# Side-chain chemistry at an antibody interface with initiation factor IF-1

A binder at this site on translation initiation factor IF-1, from the Patescibacteria group, must suit two kinds of surface. Aliphatic side chains on strands lie beside loops rich in polar and charged groups, which are costly to bury without a partner. The binder here is an antibody Fv. All structures and outcomes are model-based predictions, and none has been tested experimentally.

Target sequence: MLNNNDNLIIVGEVMENLPNTMFRVKIGDSQNTVLCYLSGKMRKHFIKIIPGDKVKIEITPYDKYRGRIIYRM

Starting Fv: VH: QVQLQQPGADLVRPGVSVKLSCKASGYTSSLTLFNWVKQRPGQGLEWIGMILLSVGVFRLSQKFKDKATLTVDKSSSTAYMQLSSPTSEDSAVYYCARSELFDLGMRYWGQGTLVTVSA VL: DIVLTQSPASLTVSLGQRATISCRASKSVYRGGYNWLEWYQQKPGQPPKLLIYRASTLQSGIPARFSGSGSRTDFTLTINPVEADDVATYYCQQTRETPKTFGGGTKLEIK

Numbering is sequential along each chain. Binder residues are labeled heavy-chain or light-chain, and all others belong to the target. Each variant is compared with the parent, the best design up to that point.

## The strands and neighboring loops

The first variant changes heavy-chain V55, which grazes target I9 and I10, and light-chain T98, which hydrogen-bonds to D6. What is modeled is heavy-chain V55Q with light-chain T98S, and it appears to enhance binding greatly. The glutamine lies against I10 and V11 and hydrogen-bonds to the V11 backbone, while the serine preserves the bonding to D6. Reaching the strand backbone is a plausible source of the gain, though neither change is isolated. Both are carried forward.

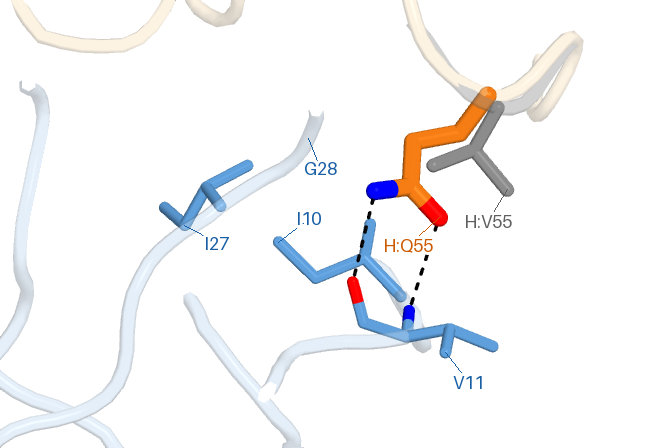
Heavy-chain V55Q near target I10, V11, I27 and G28, with the old binder laid onto the new pose (old side chain gray, new one orange, target residues blue). Throughout, dashed lines are the polar contacts of just the one model drawn; a bond that most other predictions lack is treated as absent in the text.

Heavy-chain V57I and L104H replace a valine resting on L8 and a leucine resting on P61 and Y62. If these changes go ahead, the parent is predicted to be by far the better binder. The isoleucine shifts to M1 and I10. The histidine hydrogen-bonds to the P61 backbone, but light-chain T95 and K100 lose their bonds to Y62, which may outweigh that addition.

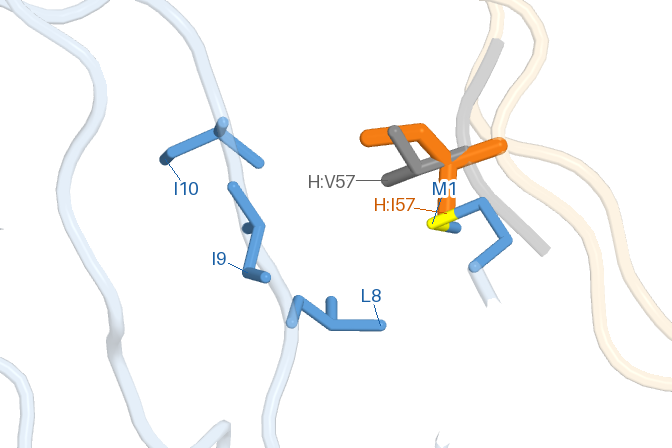
Heavy-chain V57I with target M1, L8, I9 and I10.

Heavy-chain S30I removes a serine hydrogen-bonded to target I27, S30 and N32, and light-chain R54E reverses a positive charge near K64. Predicted binding after these changes is much weaker. The glutamate forms a salt bridge with K64, while the isoleucine meets I27 and G28 without hydrogen bonding. The lost polar network probably costs more than the charge pair returns.

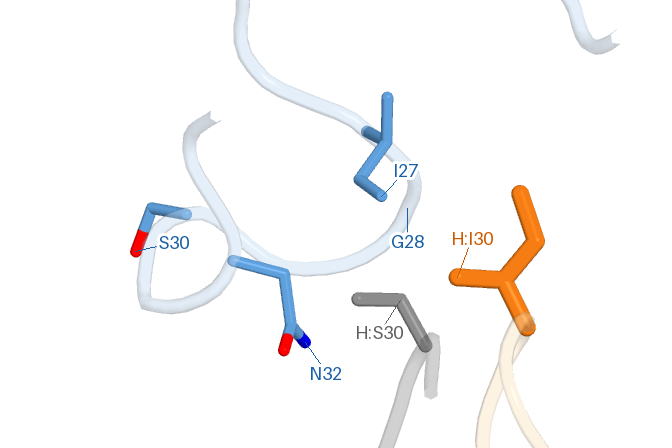
Heavy-chain S30I with target I27, G28, S30 and N32.

Heavy-chain L31 sits against N32 and Y65, and heavy-chain F58 only brushes M1. The modeled changes are heavy-chain L31S and F58M, and they appear to impair binding. The serine scarcely reaches N32, and the methionine has no lasting target contact. Serine is probably too small to fill the space beside Y65.

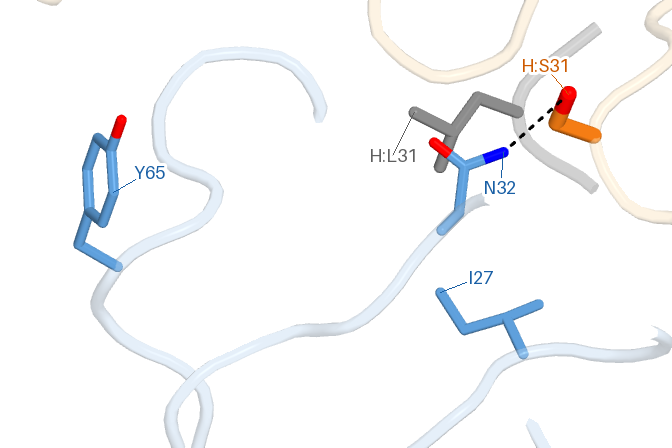
Heavy-chain L31S with target I27, N32 and Y65.

Heavy-chain V57I and F58Y alter the valine on L8 and the phenylalanine near M1. If both are made, the parent is expected to remain the better binder. The tyrosine finds L2, but the isoleucine only skims L8, I9 and I10, suggesting that its extra carbon spoils the fit against the strand.

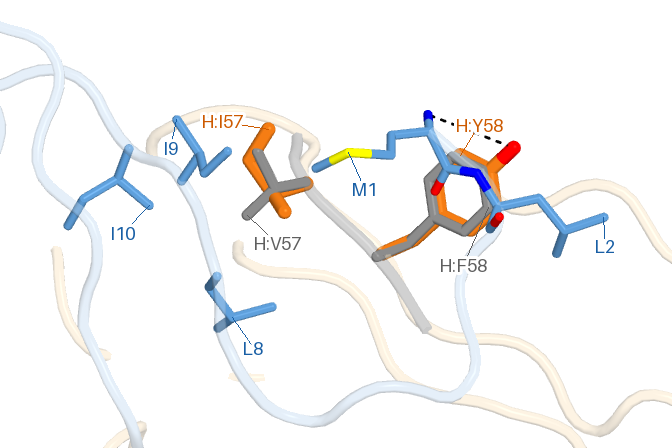
Heavy-chain V57I and F58Y with target M1, L2, L8, I9 and I10.

Heavy-chain L52I changes a leucine in marginal contact with I10, and light-chain R31K changes an arginine that pairs with D6 and leans on Y62. Computed binding afterward is weaker. The isoleucine stays peripheral, and the lysine keeps the Y62 contact without the salt bridge. Pairing with D6 may require the reach and shape of arginine as well as its charge.

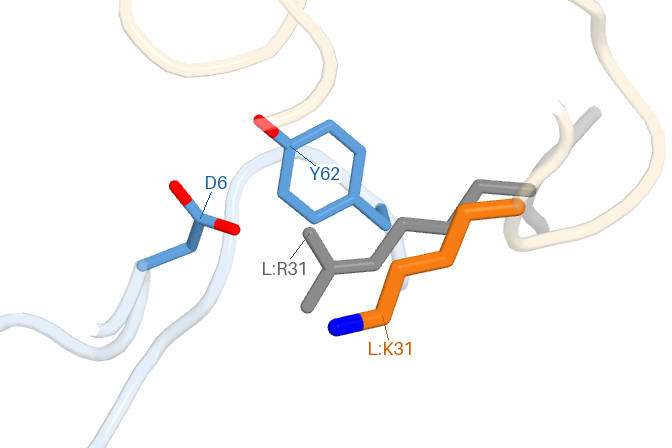
Light-chain R31K with target D6 and Y62.

Heavy-chain L31Y enlarges the leucine beside N32 and Y65, and light-chain S98D replaces the serine bonded to D6. This pair, as modeled, appears to enhance binding. The tyrosine contacts target I27, S30 and Y65 and hydrogen-bonds to the N32 backbone. The aspartate puts a like charge near D6, which loses its salt bridge to light-chain K100, so the tyrosine may be offsetting an electrostatic cost. Both changes enter the parent.

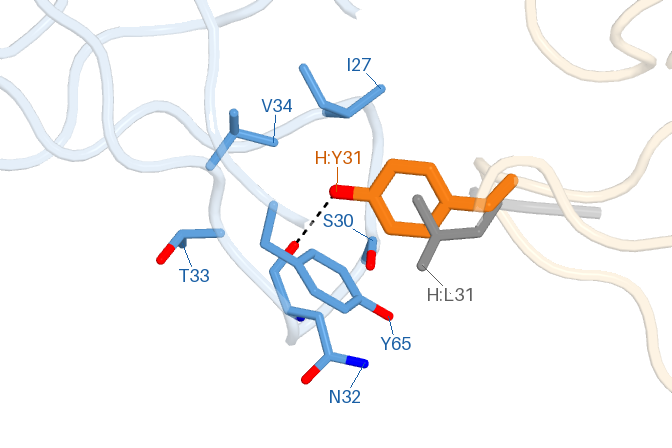
Heavy-chain L31Y with target I27, S30, N32 and Y65.

## The V11 backbone and the surrounding surface

Heavy-chain Q55D shortens the glutamine on I10 and V11, and light-chain E97Q neutralizes a residue at the fringe of D6 and Y62. With these changes made, the parent is predicted to be the better binder. The aspartate retains the V11 backbone bond but no longer nestles against that residue, and heavy-chain Y31 loses its N32 bond and Y65 contact. The hydrogen bond alone seems insufficient to replace glutamine.

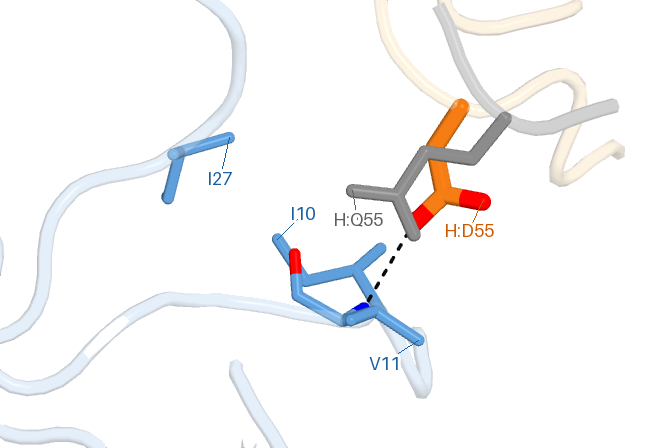
Heavy-chain Q55D with target I10, V11 and I27.

Heavy-chain Q55M removes the amide bonded to V11, and heavy-chain L104I moves the branch point of the side chain on P61 and Y62. Predicted binding after these changes is far weaker. The variant cannot be placed reliably on the target, so contacts cannot explain the loss.

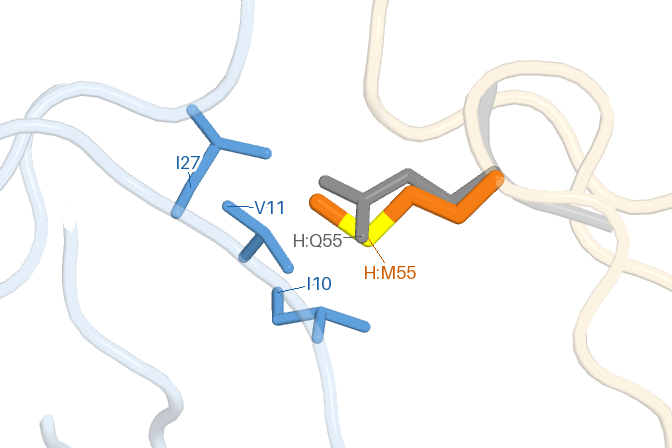
Heavy-chain Q55M, laid onto the parent's pose, with target I10, V11 and I27.

Heavy-chain Y31 engages target I27, S30, N32 and Y65, while heavy-chain V57 covers L8. What is modeled here is heavy-chain Y31L with V57I, and it appears to impair binding. The leucine touches I27 and N32 without a hydrogen bond, and the isoleucine again sits loosely on the strand. Either could contribute, although every variant so far with this isoleucine has fared worse.

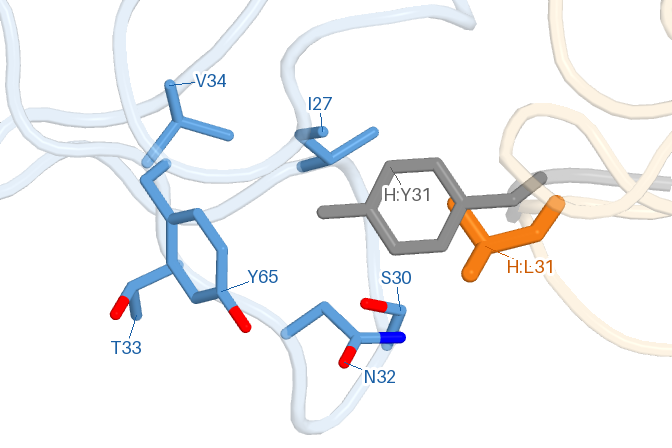
Heavy-chain Y31L with target I27, S30, N32 and Y65.

Heavy-chain Q55N shortens the side chain that reaches V11, and light-chain R31M replaces the arginine on D6 and Y62. If they go ahead, the parent is expected to be much the better binder. No dependable structure of the complex emerges, so lost reach and lost charge are only possible causes.

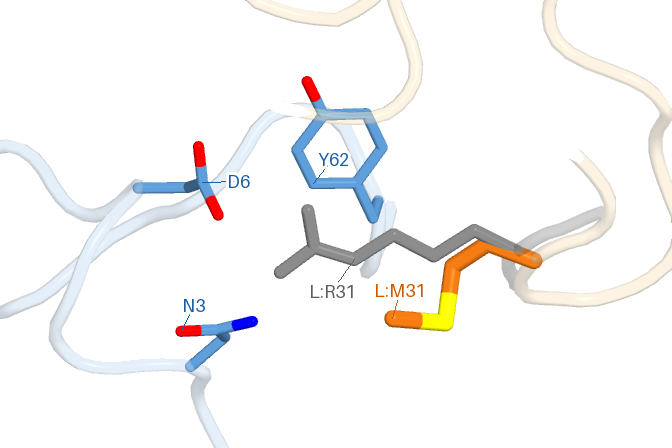
Light-chain R31M, laid onto the parent's pose, with target N3, D6 and Y62.

## The loops around P61 and G28

Heavy-chain S30N changes the serine bonded to the I27 backbone, and heavy-chain F102H changes the ring lying against I59, P61, K64 and Y65. Modeled binding afterward is weaker. The asparagine keeps the I27 bond and adds one to target S30. The histidine bonds to the T60 backbone but gives up I59 and Y65, suggesting that a smaller, more polar ring covers this patch poorly.

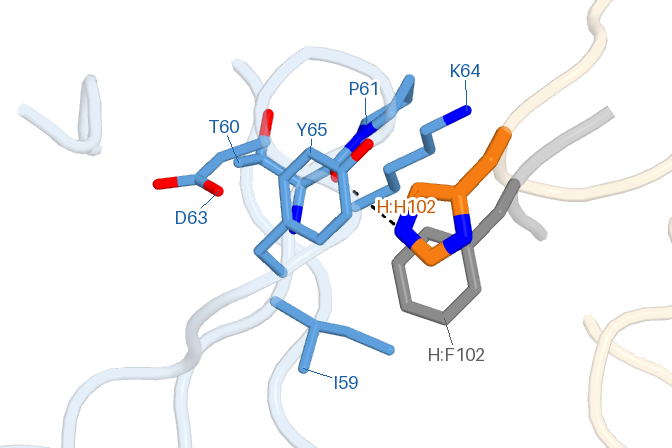
Heavy-chain F102H with target I59, T60, P61, K64 and Y65.

Heavy-chain F102I removes the same ring, and light-chain T95W enlarges a residue whose backbone bonds to Y62. In the model, the pair appears to impair binding severely. The binding geometry is too uncertain to show whether the missing ring or the added bulk is responsible.

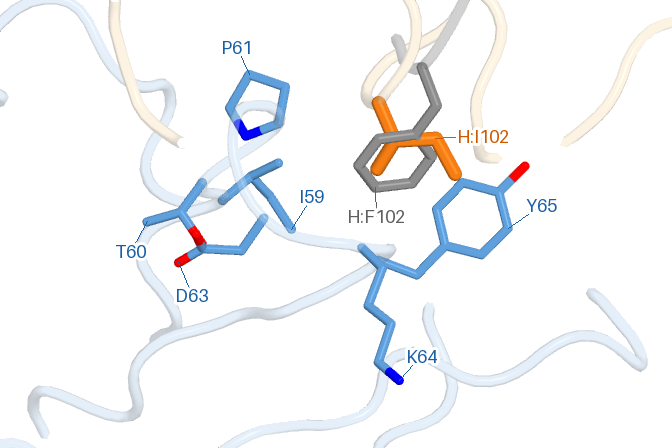
Heavy-chain F102I with target I59, T60, P61, K64 and Y65.

Light-chain Q59A and E97Q alter, respectively, a residue with no persistent target contact and one that grazes D6 and Y62. If both are made, the parent is predicted to be roughly matched as a binder. Neither new side chain engages the target more closely, which probably explains the tolerance. The parent is retained.

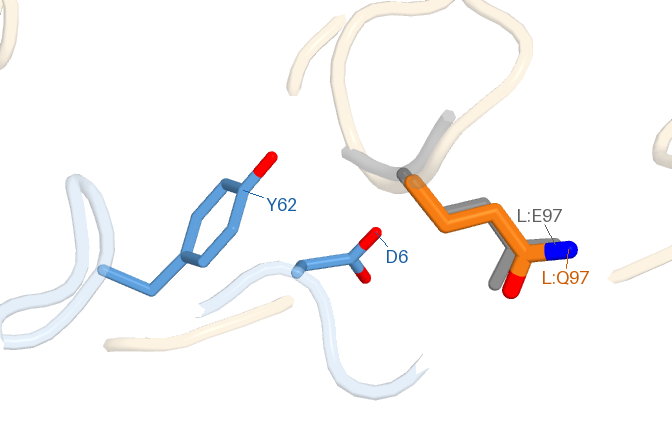
Light-chain E97Q with target D6 and Y62.

Heavy-chain L104F replaces the leucine on P61 and Y62, and light-chain R31M removes the charge paired with D6. Predicted binding after these changes is much weaker. The phenylalanine touches only P61, which heavy-chain L101 and F102 no longer contact, and the methionine retains only Y62. Crowding at the proline and loss of the salt bridge may both contribute.

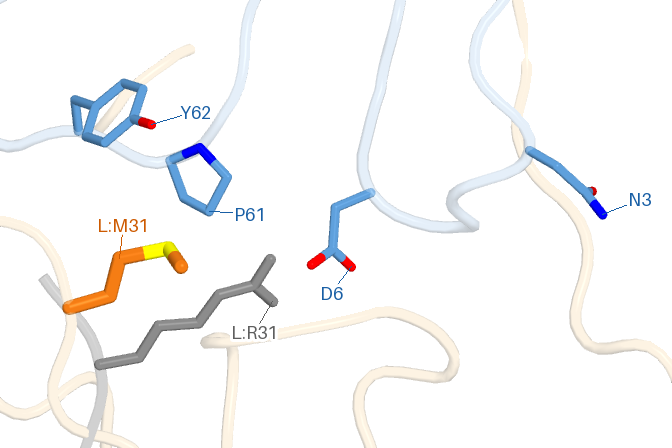
Light-chain R31M with target N3, D6, P61 and Y62.

Heavy-chain S30D and Y31L change the serine bonded to I27 and the tyrosine spanning target I27, S30, N32 and Y65. Modeled together, they appear to leave binding about the same. The aspartate hydrogen-bonds to target D29 and S30, the leucine rests on N32 and Y65, and heavy-chain K74 gains a salt bridge with D29. These polar contacts may compensate for the tyrosine. Neither change is kept.

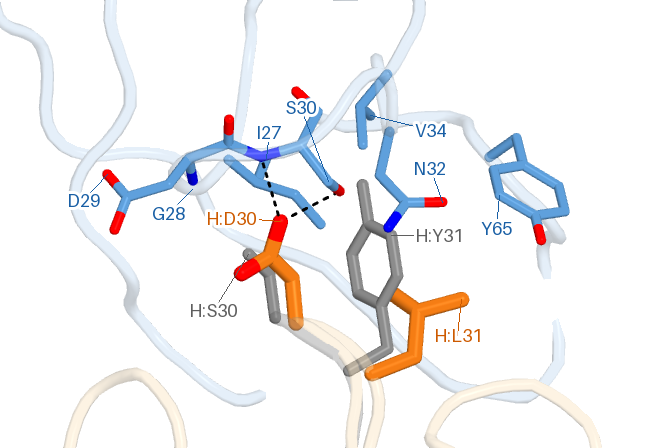
Heavy-chain S30D and Y31L with target I27, G28, D29, S30, N32 and Y65.

Heavy-chain F102W enlarges the ring on I59, P61, K64 and Y65, and light-chain D98N neutralizes the aspartate near D6. If these changes go ahead, the parent is predicted to be outperformed. The tryptophan bonds to the T60 backbone, as histidine does, but holds Y65 along with P61 and K64. The asparagine hydrogen-bonds to the N5 backbone and, through its own backbone, to N5 and D6. A broad ring with a hydrogen-bond donor and relief of charge repulsion may both help, and both changes are kept.

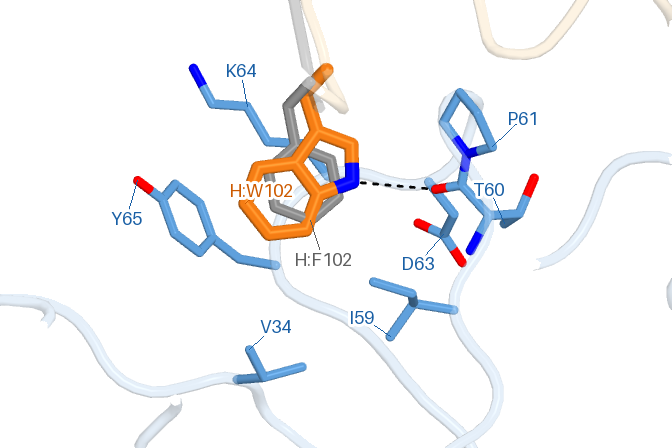
Heavy-chain F102W with target V34, I59, T60, P61, K64 and Y65.

## The whole interface

This last variant is the best overall, with a confidently modeled interface and predicted binding far stronger than that of the starting Fv. It carries heavy-chain L31Y, V55Q and F102W and light-chain T98N.

Final Fv: VH: QVQLQQPGADLVRPGVSVKLSCKASGYTSSYTLFNWVKQRPGQGLEWIGMILLSQGVFRLSQKFKDKATLTVDKSSSTAYMQLSSPTSEDSAVYYCARSELWDLGMRYWGQGTLVTVSA VL: DIVLTQSPASLTVSLGQRATISCRASKSVYRGGYNWLEWYQQKPGQPPKLLIYRASTLQSGIPARFSGSGSRTDFTLTINPVEADDVATYYCQQTRENPKTFGGGTKLEIK

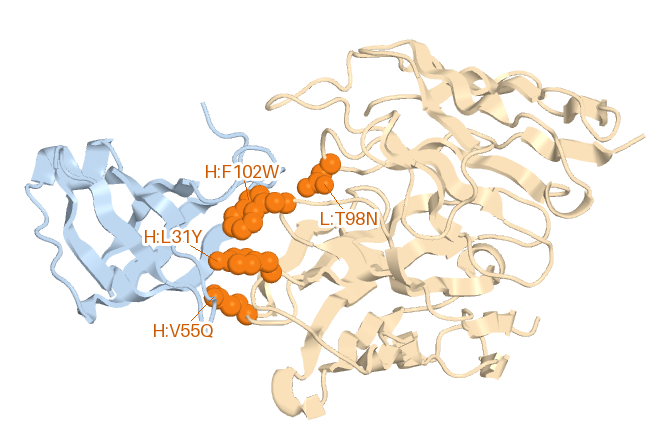
The final complex, with the target pale blue, the binder pale orange and side chains that differ from the start as orange spheres.

Because every variant pairs two changes, preferences at single positions are inferences. On the strands, the predictions favor glutamine at heavy-chain 55, long enough to lie against V11 while bonding to its backbone, and a compact valine at heavy-chain 57 against L8. Near I27 they favor a small hydrogen-bonding residue at heavy-chain 30 and a bulky one at heavy-chain 31, either tyrosine or, with aspartate beside it, leucine.

At the loop from T60 to Y65, the predictions favor a large aromatic at heavy-chain 102, flanked by leucines at heavy-chain 101 and 104, while light-chain W36, T95, R96 and K100 hold Y62. Near D6 they favor arginine at light-chain 31 and probably a neutral polar residue at light-chain 98.

They disfavor a hydrophobic residue at heavy-chain 30, smaller side chains at heavy-chain 102 and each replacement tried at heavy-chain 104. Even conservative changes, including heavy-chain V57I and Q55N and light-chain R31K, accompany weaker predicted binding, so length and shape appear to matter here as well as chemical class.